Fitting a nanobody to a bacterial pyrophosphatase

A glutamine on one of the target's helices lay at the middle of the site, reaching into the nanobody's hydrogen-bonding side chains. Around it were a hydrophobic patch, a strand bearing charged residues and an acidic loop. The target was a dTTP/UTP pyrophosphatase from Bacillota. All the structures and changes in binding described here came from computation, and none was measured.

Target sequence: MQQIILASASPRRESLLKQICLDFQVIPSCVEEVVDPGCVPQETAVQLANLKAHSVSRLYPEAIVLGADTAVCCEGRVLGKPRDIRDAYQMLKFLSGRTHQVVSGVVLCQESRKLIRGEAVTTGVRFRDLTDEEIAGYVATGEPMDKAGAYGIQGLGALLVEGIQGCYFNVVGLPLSKLPEMFREFGVDLLCRRLNMASP

Starting nanobody: DVQLVESGGGLVQPGGSLRLSCAASGDISRINLMGWYRQAPGKQRELVATISSSGGSLYADSVKGRFTISRDNAKNTVYLQMNSLRPEDTAVYYCNASPRVSTNKYEFYWGQGTLVTVSS

Folding the sequences together gives this model.
Amino acid sequence: MQQIILASASPRRESLLKQICLDFQVIPSCVEEVVDPGCVPQETAVQLANLKAHSVSRLYPEAIVLGADTAVCCEGRVLGKPRDIRDAYQMLKFLSGRTHQVVSGVVLCQESRKLIRGEAVTTGVRFRDLTDEEIAGYVATGEPMDKAGAYGIQGLGALLVEGIQGCYFNVVGLPLSKLPEMFREFGVDLLCRRLNMASP
Amino acid sequence: DVQLVESGGGLVQPGGSLRLSCAASGDISRINLMGWYRQAPGKQRELVATISSSGGSLYADSVKGRFTISRDNAKNTVYLQMNSLRPEDTAVYYCNASPRVSTNKYEFYWGQGTLVTVSS
Repeated sequence: MQQIILASASPRRESLLKQICLDFQVIPSCVEEVVDPGCVPQETAVQLANLKAHSVSRLYPEAIVLGADTAVCCEGRVLGKPRDIRDAYQMLKFLSGRTHQVVSGVVLCQESRKLIRGEAVTTGVRFRDLTDEEIAGYVATGEPMDKAGAYGIQGLGALLVEGIQGCYFNVVGLPLSKLPEMFREFGVDLLCRRLNMASP
Repeated sequence: DVQLVESGGGLVQPGGSLRLSCAASGDISRINLMGWYRQAPGKQRELVATISSSGGSLYADSVKGRFTISRDNAKNTVYLQMNSLRPEDTAVYYCNASPRVSTNKYEFYWGQGTLVTVSS
């Protein structure tokens, strides 16, 4: 069996890979998160995903290592994790009634083959118009504090989202629909590999 | 393909300076993002600095104010000026190039690395 490693500490990304029944190990990378308001978010996300995947891949050269990085962008600003409760409130007020972009970089790396491939994925997310009371109530739950853009689409933050354009799983943390093509470049067929296992 | 060769590493005392160079085998003006990364013994590789084709730069917090990335497209070279060096900066430094090969798809090229040692 080809060894696959998720180079991420994100429970959401781990859960998404479990959802598609992938056999993998989690080996977190210790890459510092960097938010730069002037950078092109797609390029930054792909580079940070590459750093995460490559740092682990050198320790496990035969494994296919998946790295990822996700940013929330609105009107030219990149929104990181809130620094405190007031920052979370201001982020949500800024996002209220607007469409923002969730941008992920996804990288597969296999050191023994010197093969690295990356892809940027963008999903538009529209918030409904939020009242100040709704924002304060959501912030009080604590859910925003460990999430870029001060919300999570799977939890109570689902109540803020009016709609999306693009991959839902990208907003959760990993654009699953891109994985089949990417893994195929590494000789792995995610959908059909069970059908090939019985071949002598 | 892009090939990258780093140079300029060496032994330096704390507080000293070094300038790293990354020479590329190709026209780097078309490469959207280039950067410097480092890996200390027993640690994972980490971002140091990146520079876009338009000249915008990004730095890790640990090096802000001490390190400066620049690129010279005419010489196909990316530089890292490292000032006020500390023992914690001891690592192998790697150059990276990330050309965009189609809409939303990227390739990555790494150099072989250059060793920087900061000790008294």

Numbering runs sequentially along each chain and follows no antibody scheme. The glutamine was target Gln47, hydrogen bonded to the binder's Tyr37, Asn96 and Ser98. The binder's CDR3 loop ran along target residues Ile116 to Ala120, while CDR2 faced the loop around target Asp36. Each candidate was one mutation of the incumbent, the best design up to that point.

Relative to the starting design, Glu107→Gly in CDR3 made a poorer predicted binder. The glutamate had rested against target Arg117, and with glycine the binder could not be placed reliably. Removing the side chain and loosening the backbone may both have hurt.

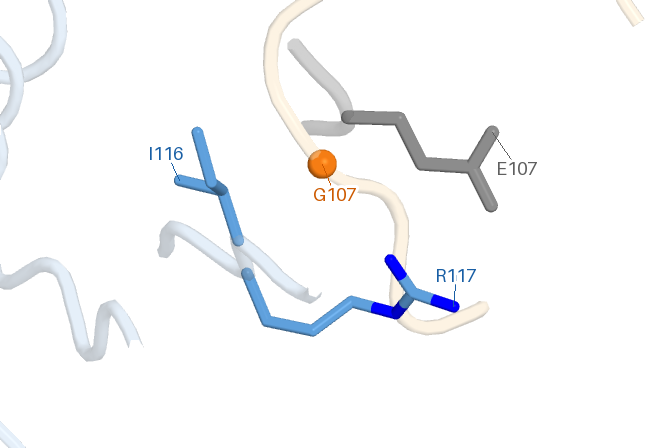
Glu107→Gly overlaid on the earlier pose near target Ile116 and Arg117, with the old residue gray, the new one orange and the target blue. Throughout, dashed lines are the polar contacts of just the one model drawn; the text follows the consensus of the predictions, so the two can differ.

For Phe108→Tyr, the model indicated impaired binding. This CDR3 phenylalanine sat among target Val46, Asn50, Val107, Ile116 and Gly118, and the tyrosine version had no dependable pose. That mostly nonpolar pocket probably offered little room for an added hydroxyl.

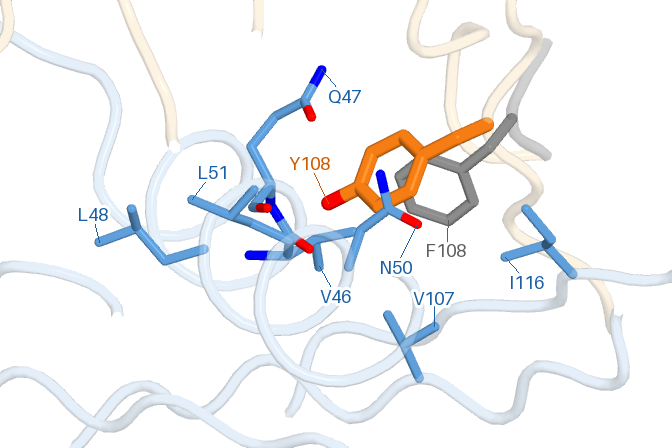
Phe108→Tyr overlaid on the earlier pose among target Val46, Asn50, Val107 and Ile116.

Phe108→His was expected to weaken binding as well, and its position on the target was uncertain. Histidine is smaller than phenylalanine, so crowding could hardly explain both results. Both replacements added polar atoms, which suggested that the pocket preferred a purely hydrocarbon ring.

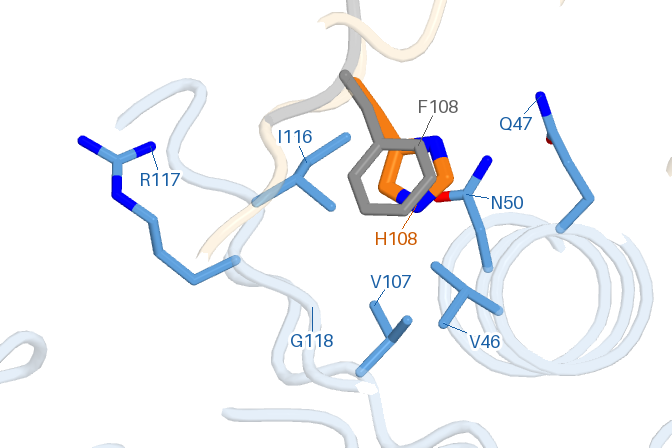
Phe108→His overlaid on the earlier pose among target Val46, Asn50, Val107 and Ile116.

The Asn104→Thr variant in CDR3 was a keeper, predicted to bind better, and it became the incumbent. Asparagine had leaned on target Ala120 and made a backbone hydrogen bond with it. Threonine kept that bond and added one to target Glu119, while the side chain of binder Tyr106 traded contact with target Gly118 for Ala120. The new bond may have helped, as may threonine's liking for an extended backbone.

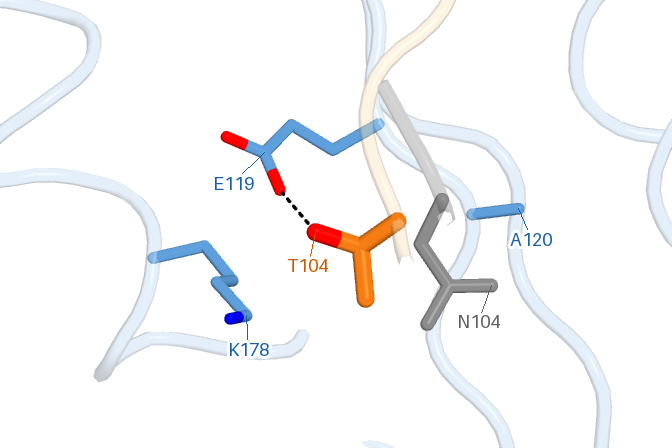
Asn104→Thr beside target Glu119, Ala120 and Lys178.

The predicted outcome for Ser98→Gln in CDR3 was a wash, so serine stayed. The pose was different, however. Serine had hydrogen bonded to target Gln47, whereas glutamine only grazed target Glu119 and Ala120. A similar result from another pose said little about whether glutamine fitted the original one.

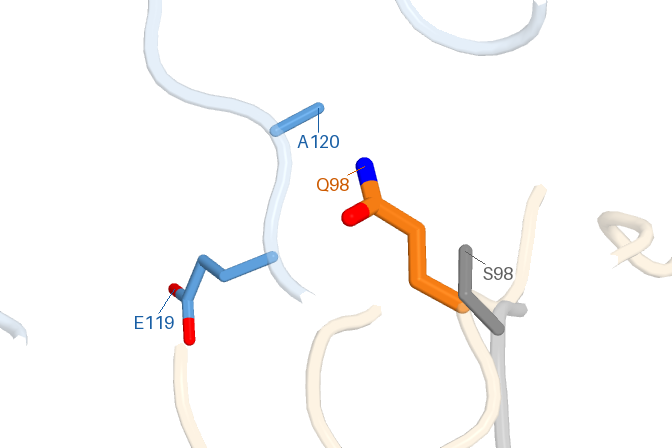
Ser98→Gln near target Glu119 and Ala120, with the old binder overlaid on the new pose.

Computed binding fell sharply with Tyr106→Leu. This CDR3 tyrosine lay against target Glu43, Val46 and Ala120, with its backbone hydrogen bonded to target Gly118. Leucine gave no trustworthy arrangement, perhaps because a shorter, branched side chain could not bridge helix and strand as the flat ring had.

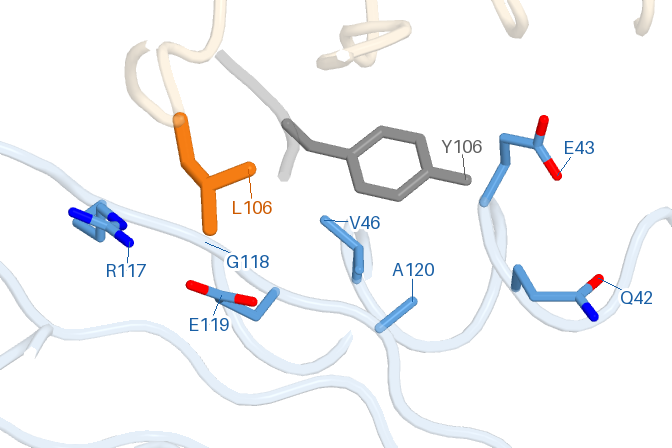
Tyr106→Leu overlaid on the earlier pose near target Glu43, Val46, Gly118 and Ala120.

Compared with the incumbent, Leu58→Asn in CDR2 made an equivalent predicted binder and was not kept. Leucine had touched target Val34 and Asp36. Asparagine met target Val35 and hydrogen bonded to the backbone of Asp36, while binder Asn32 and Tyr106 gained interactions with target Glu43. The polar gains apparently just balanced the hydrophobic contact given up.

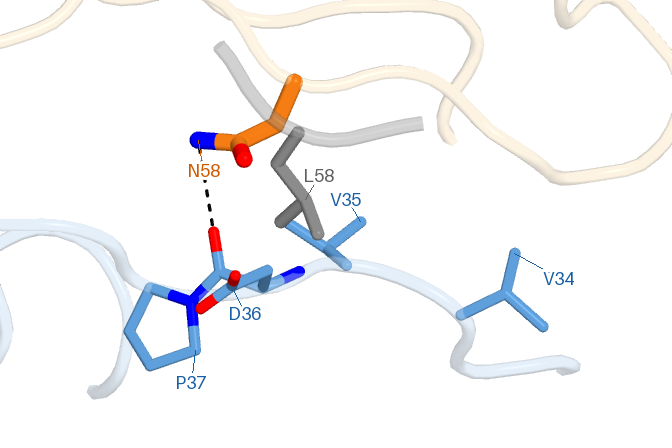
Leu58→Asn beside the target loop from Val34 to Pro37.

The model showed severely impaired binding for Lys105→Glu in CDR3. Lysine had lain along target Glu119 and formed a salt bridge with target Glu181. Reversing the charge left no convincing pose, most likely because it replaced attraction with repulsion in an acidic corner.

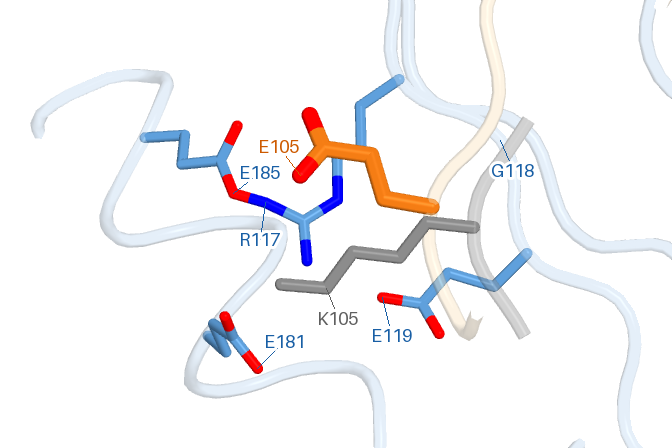
Lys105→Glu overlaid on the earlier pose near target Glu119, Glu181 and Glu185.

The forecast for Ser57→Tyr in CDR2 was unchanged binding, and serine remained. It had only brushed target Asp36, and tyrosine found no lasting contact at all. The ring probably pointed into solvent, where its extra surface contributed nothing.

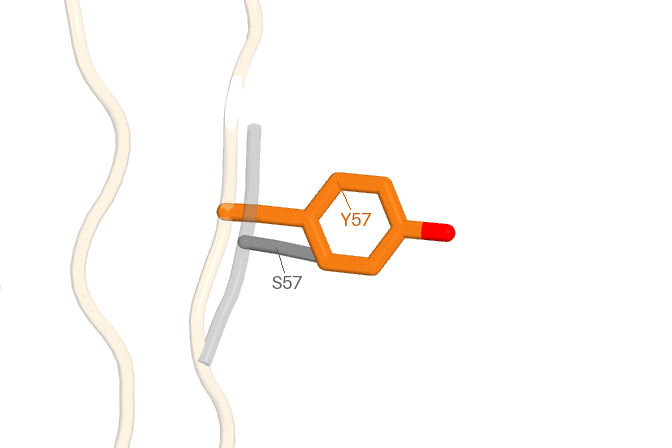
Ser57→Tyr, with no target residue close enough to be drawn.

The Tyr106→Trp variant was dropped as a weaker predicted binder. Tryptophan preserved the tyrosine's contacts and even reached target Gln42. Elsewhere, though, binder Tyr37 and Asn96 lost their hydrogen bonds to target Gln47, and binder Arg45 left target Leu51. The larger ring may have nudged the rest of the interface out of place. It fared less badly than leucine had, consistent with a preference for an aromatic residue of tyrosine's size.

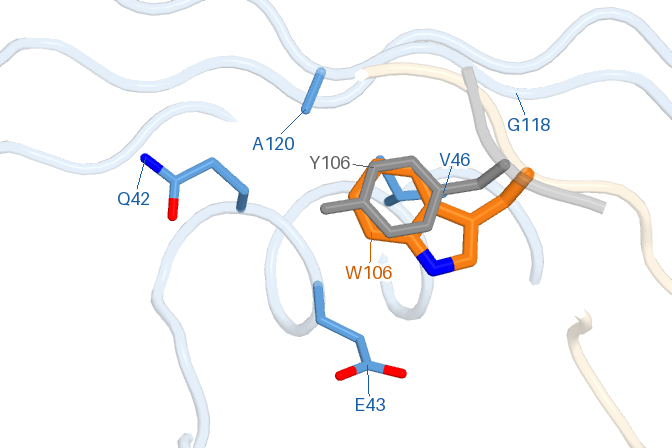
Tyr106→Trp among target Gln42, Glu43, Val46, Gly118 and Ala120.

For Leu33→Arg in CDR1, the predicted result was a heavy loss. Leucine had nestled against target Val40 and Glu43, and with arginine the docking became unreliable. A nearby glutamate might seem to invite a positive charge, but this spot probably lacked the space or the water that arginine needs.

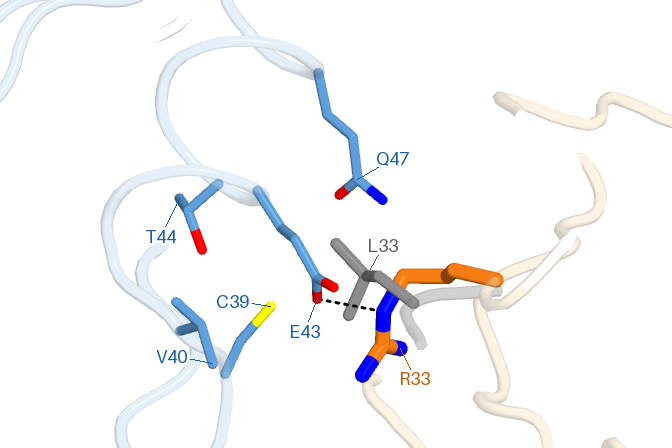
Leu33→Arg overlaid near target Val40, Glu43 and Gln47.

Computed binding held steady with Leu58→Gln, and the incumbent stood. Glutamine stayed against target Asp36 and exchanged leucine's contact with target Val34 for one with Cys39. As with asparagine, the loop seemed to tolerate an amide without rewarding it.

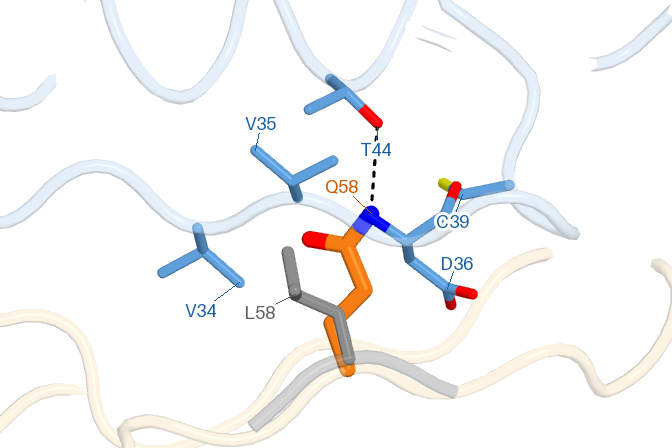
Leu58→Gln near target Val34, Asp36 and Cys39.

Set against the incumbent, Thr104→Phe made a comparable predicted binder, so threonine was retained. Phenylalanine gave up the hydrogen bond to target Glu119 but lay against that residue and target Lys178, and binder Tyr106 also reached Glu119. The backbone bond to target Ala120 survived. Broader surface contact seemingly made up for the lost polar one, so the bond to Glu119 was not essential.

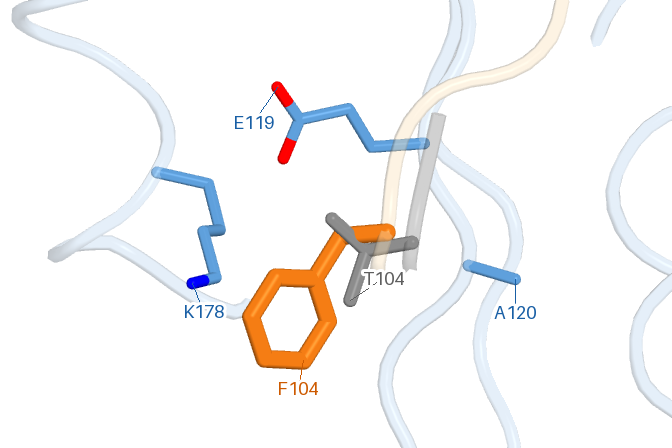
Thr104→Phe beside target Glu119, Ala120 and Lys178.

Modelling of Leu58→Tyr showed greatly improved binding, and this candidate became the incumbent. Where leucine had touched target Val34 and Asp36, tyrosine covered Asp36 and Pro37. Aromatic rings often sit well against proline, and neither amide tried here had engaged it.

The effects spread into the framework. Binder Leu47 met target Val34 and Val35, and binder Asp1 formed a salt bridge with target Arg117. In exchange, the binder lost the contacts of Leu33 with target Glu43, Tyr37 with target Gln47 and Arg45 with target Leu51. The gain probably reflected this resettling as well as the ring itself.

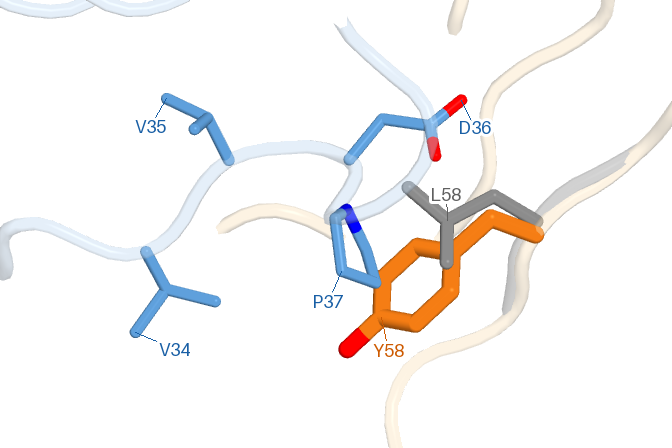
Leu58→Tyr beside target Val34 to Pro37, with the old binder overlaid on the new pose.

Lys105→Gln was expected to weaken binding greatly. Glutamine touched target Arg117 and Glu119 but could not reproduce the salt bridge to target Glu181. The pose shifted, and despite some new contacts, binder Asp1 parted from target Arg117 and binder Leu47 from target Val34. Since a neutral residue and an acidic one both did badly, the positive charge itself appeared to matter.

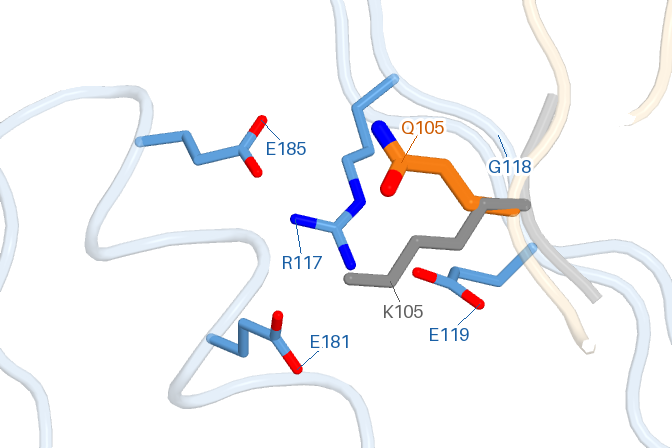
Lys105→Gln near target Arg117, Glu119 and Glu181.

The Glu107→Val variant was set aside with poorer predicted binding. In this incumbent, the glutamate formed a salt bridge with target Arg117. Valine still touched the arginine but had no charge to offer it. Binder Asp1 lost its own bridge to Arg117, and binder Leu47 and Thr50 lost contact with target Val34 and Asp36, respectively. Taken with the glycine result, this suggested that an acidic partner suited the arginine best.

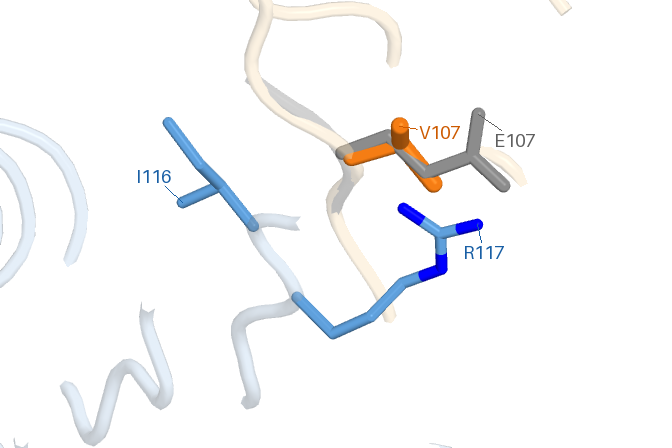
Glu107→Val beside target Ile116 and Arg117.

Tried on the incumbent that now carried Tyr58, Ser98→Gln came out as a large predicted loss. Serine's hydrogen bond to target Gln47 gave way to a complex with no well-defined pose. The same mutation had been neutral earlier, but only in a different arrangement. The longer side chain may have fitted poorly beside Gln47 both times, with no good alternative available here.

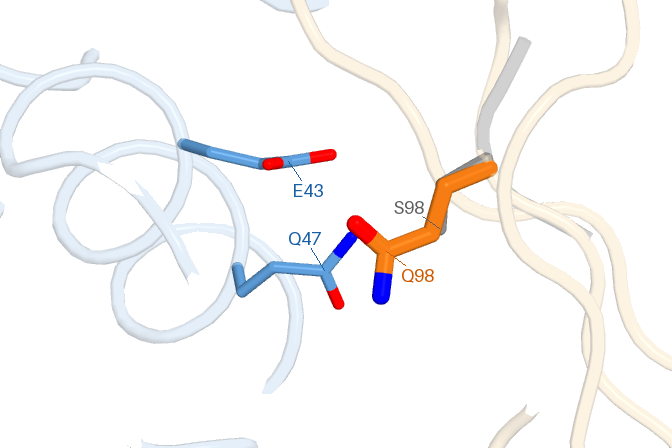
Ser98→Gln overlaid on the earlier pose near target Glu43 and Gln47.

Computed binding dropped steeply with Ser102→Gly in CDR3. Neither residue made sustained contact with the target, so local contacts did not explain it. Farther away, binder Asp1, Leu47 and Thr50 lost contacts with target Arg117, Val35 and Asp36, while binder Asn32, Tyr37 and Arg45 regained ones along the helix. Glycine may have loosened CDR3 and changed how the whole nanobody sat.

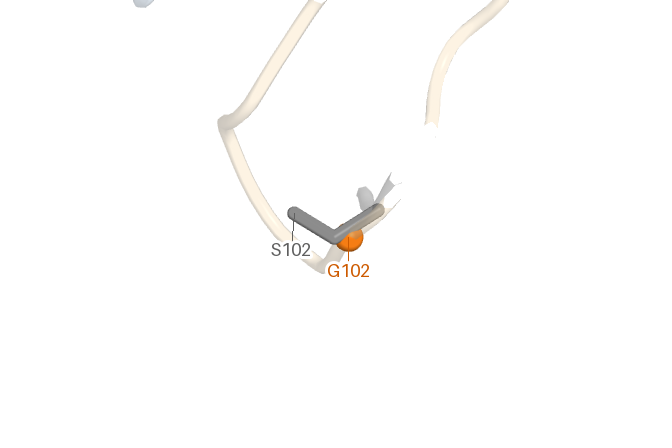
Ser102→Gly, with no target residue near enough to appear.

The best design overall carried Asn104→Thr and Leu58→Tyr. It was predicted to bind far better than the starting nanobody, and its interface was modelled with confidence.

Final nanobody: DVQLVESGGGLVQPGGSLRLSCAASGDISRINLMGWYRQAPGKQRELVATISSSGGSYYADSVKGRFTISRDNAKNTVYLQMNSLRPEDTAVYYCNASPRVSTTKYEFYWGQGTLVTVSS

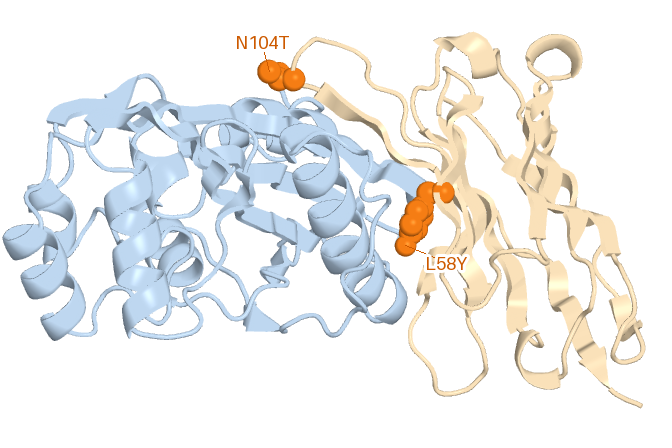
The final complex, with the target pale blue, the binder pale orange and the side chains that differ from the start as orange spheres.

For this target, the predictions favored a CDR3 that followed the strand through backbone hydrogen bonds and matched the charges beside it, with binder Lys105 facing target Glu181 and binder Glu107 facing target Arg117. They favored a nonpolar phenylalanine at binder position 108, against target Val46 and Ile116, and a tyrosine at 106, against target Glu43 and Val46. At binder position 104, threonine beat asparagine and phenylalanine did about as well. A small serine at 98 suited target Gln47. Outside CDR3, the largest predicted gain came from tyrosine at binder position 58, over target Asp36 and Pro37.

The predictions argued against polar rings at binder position 108, leucine or tryptophan at 106, loss of either charge at 105 or 107, arginine at 33 and glutamine at 98. Added bulk at 57 brought no benefit. Glycine was disfavored at both CDR3 positions where it was tried, including one that had no lasting contact with the target.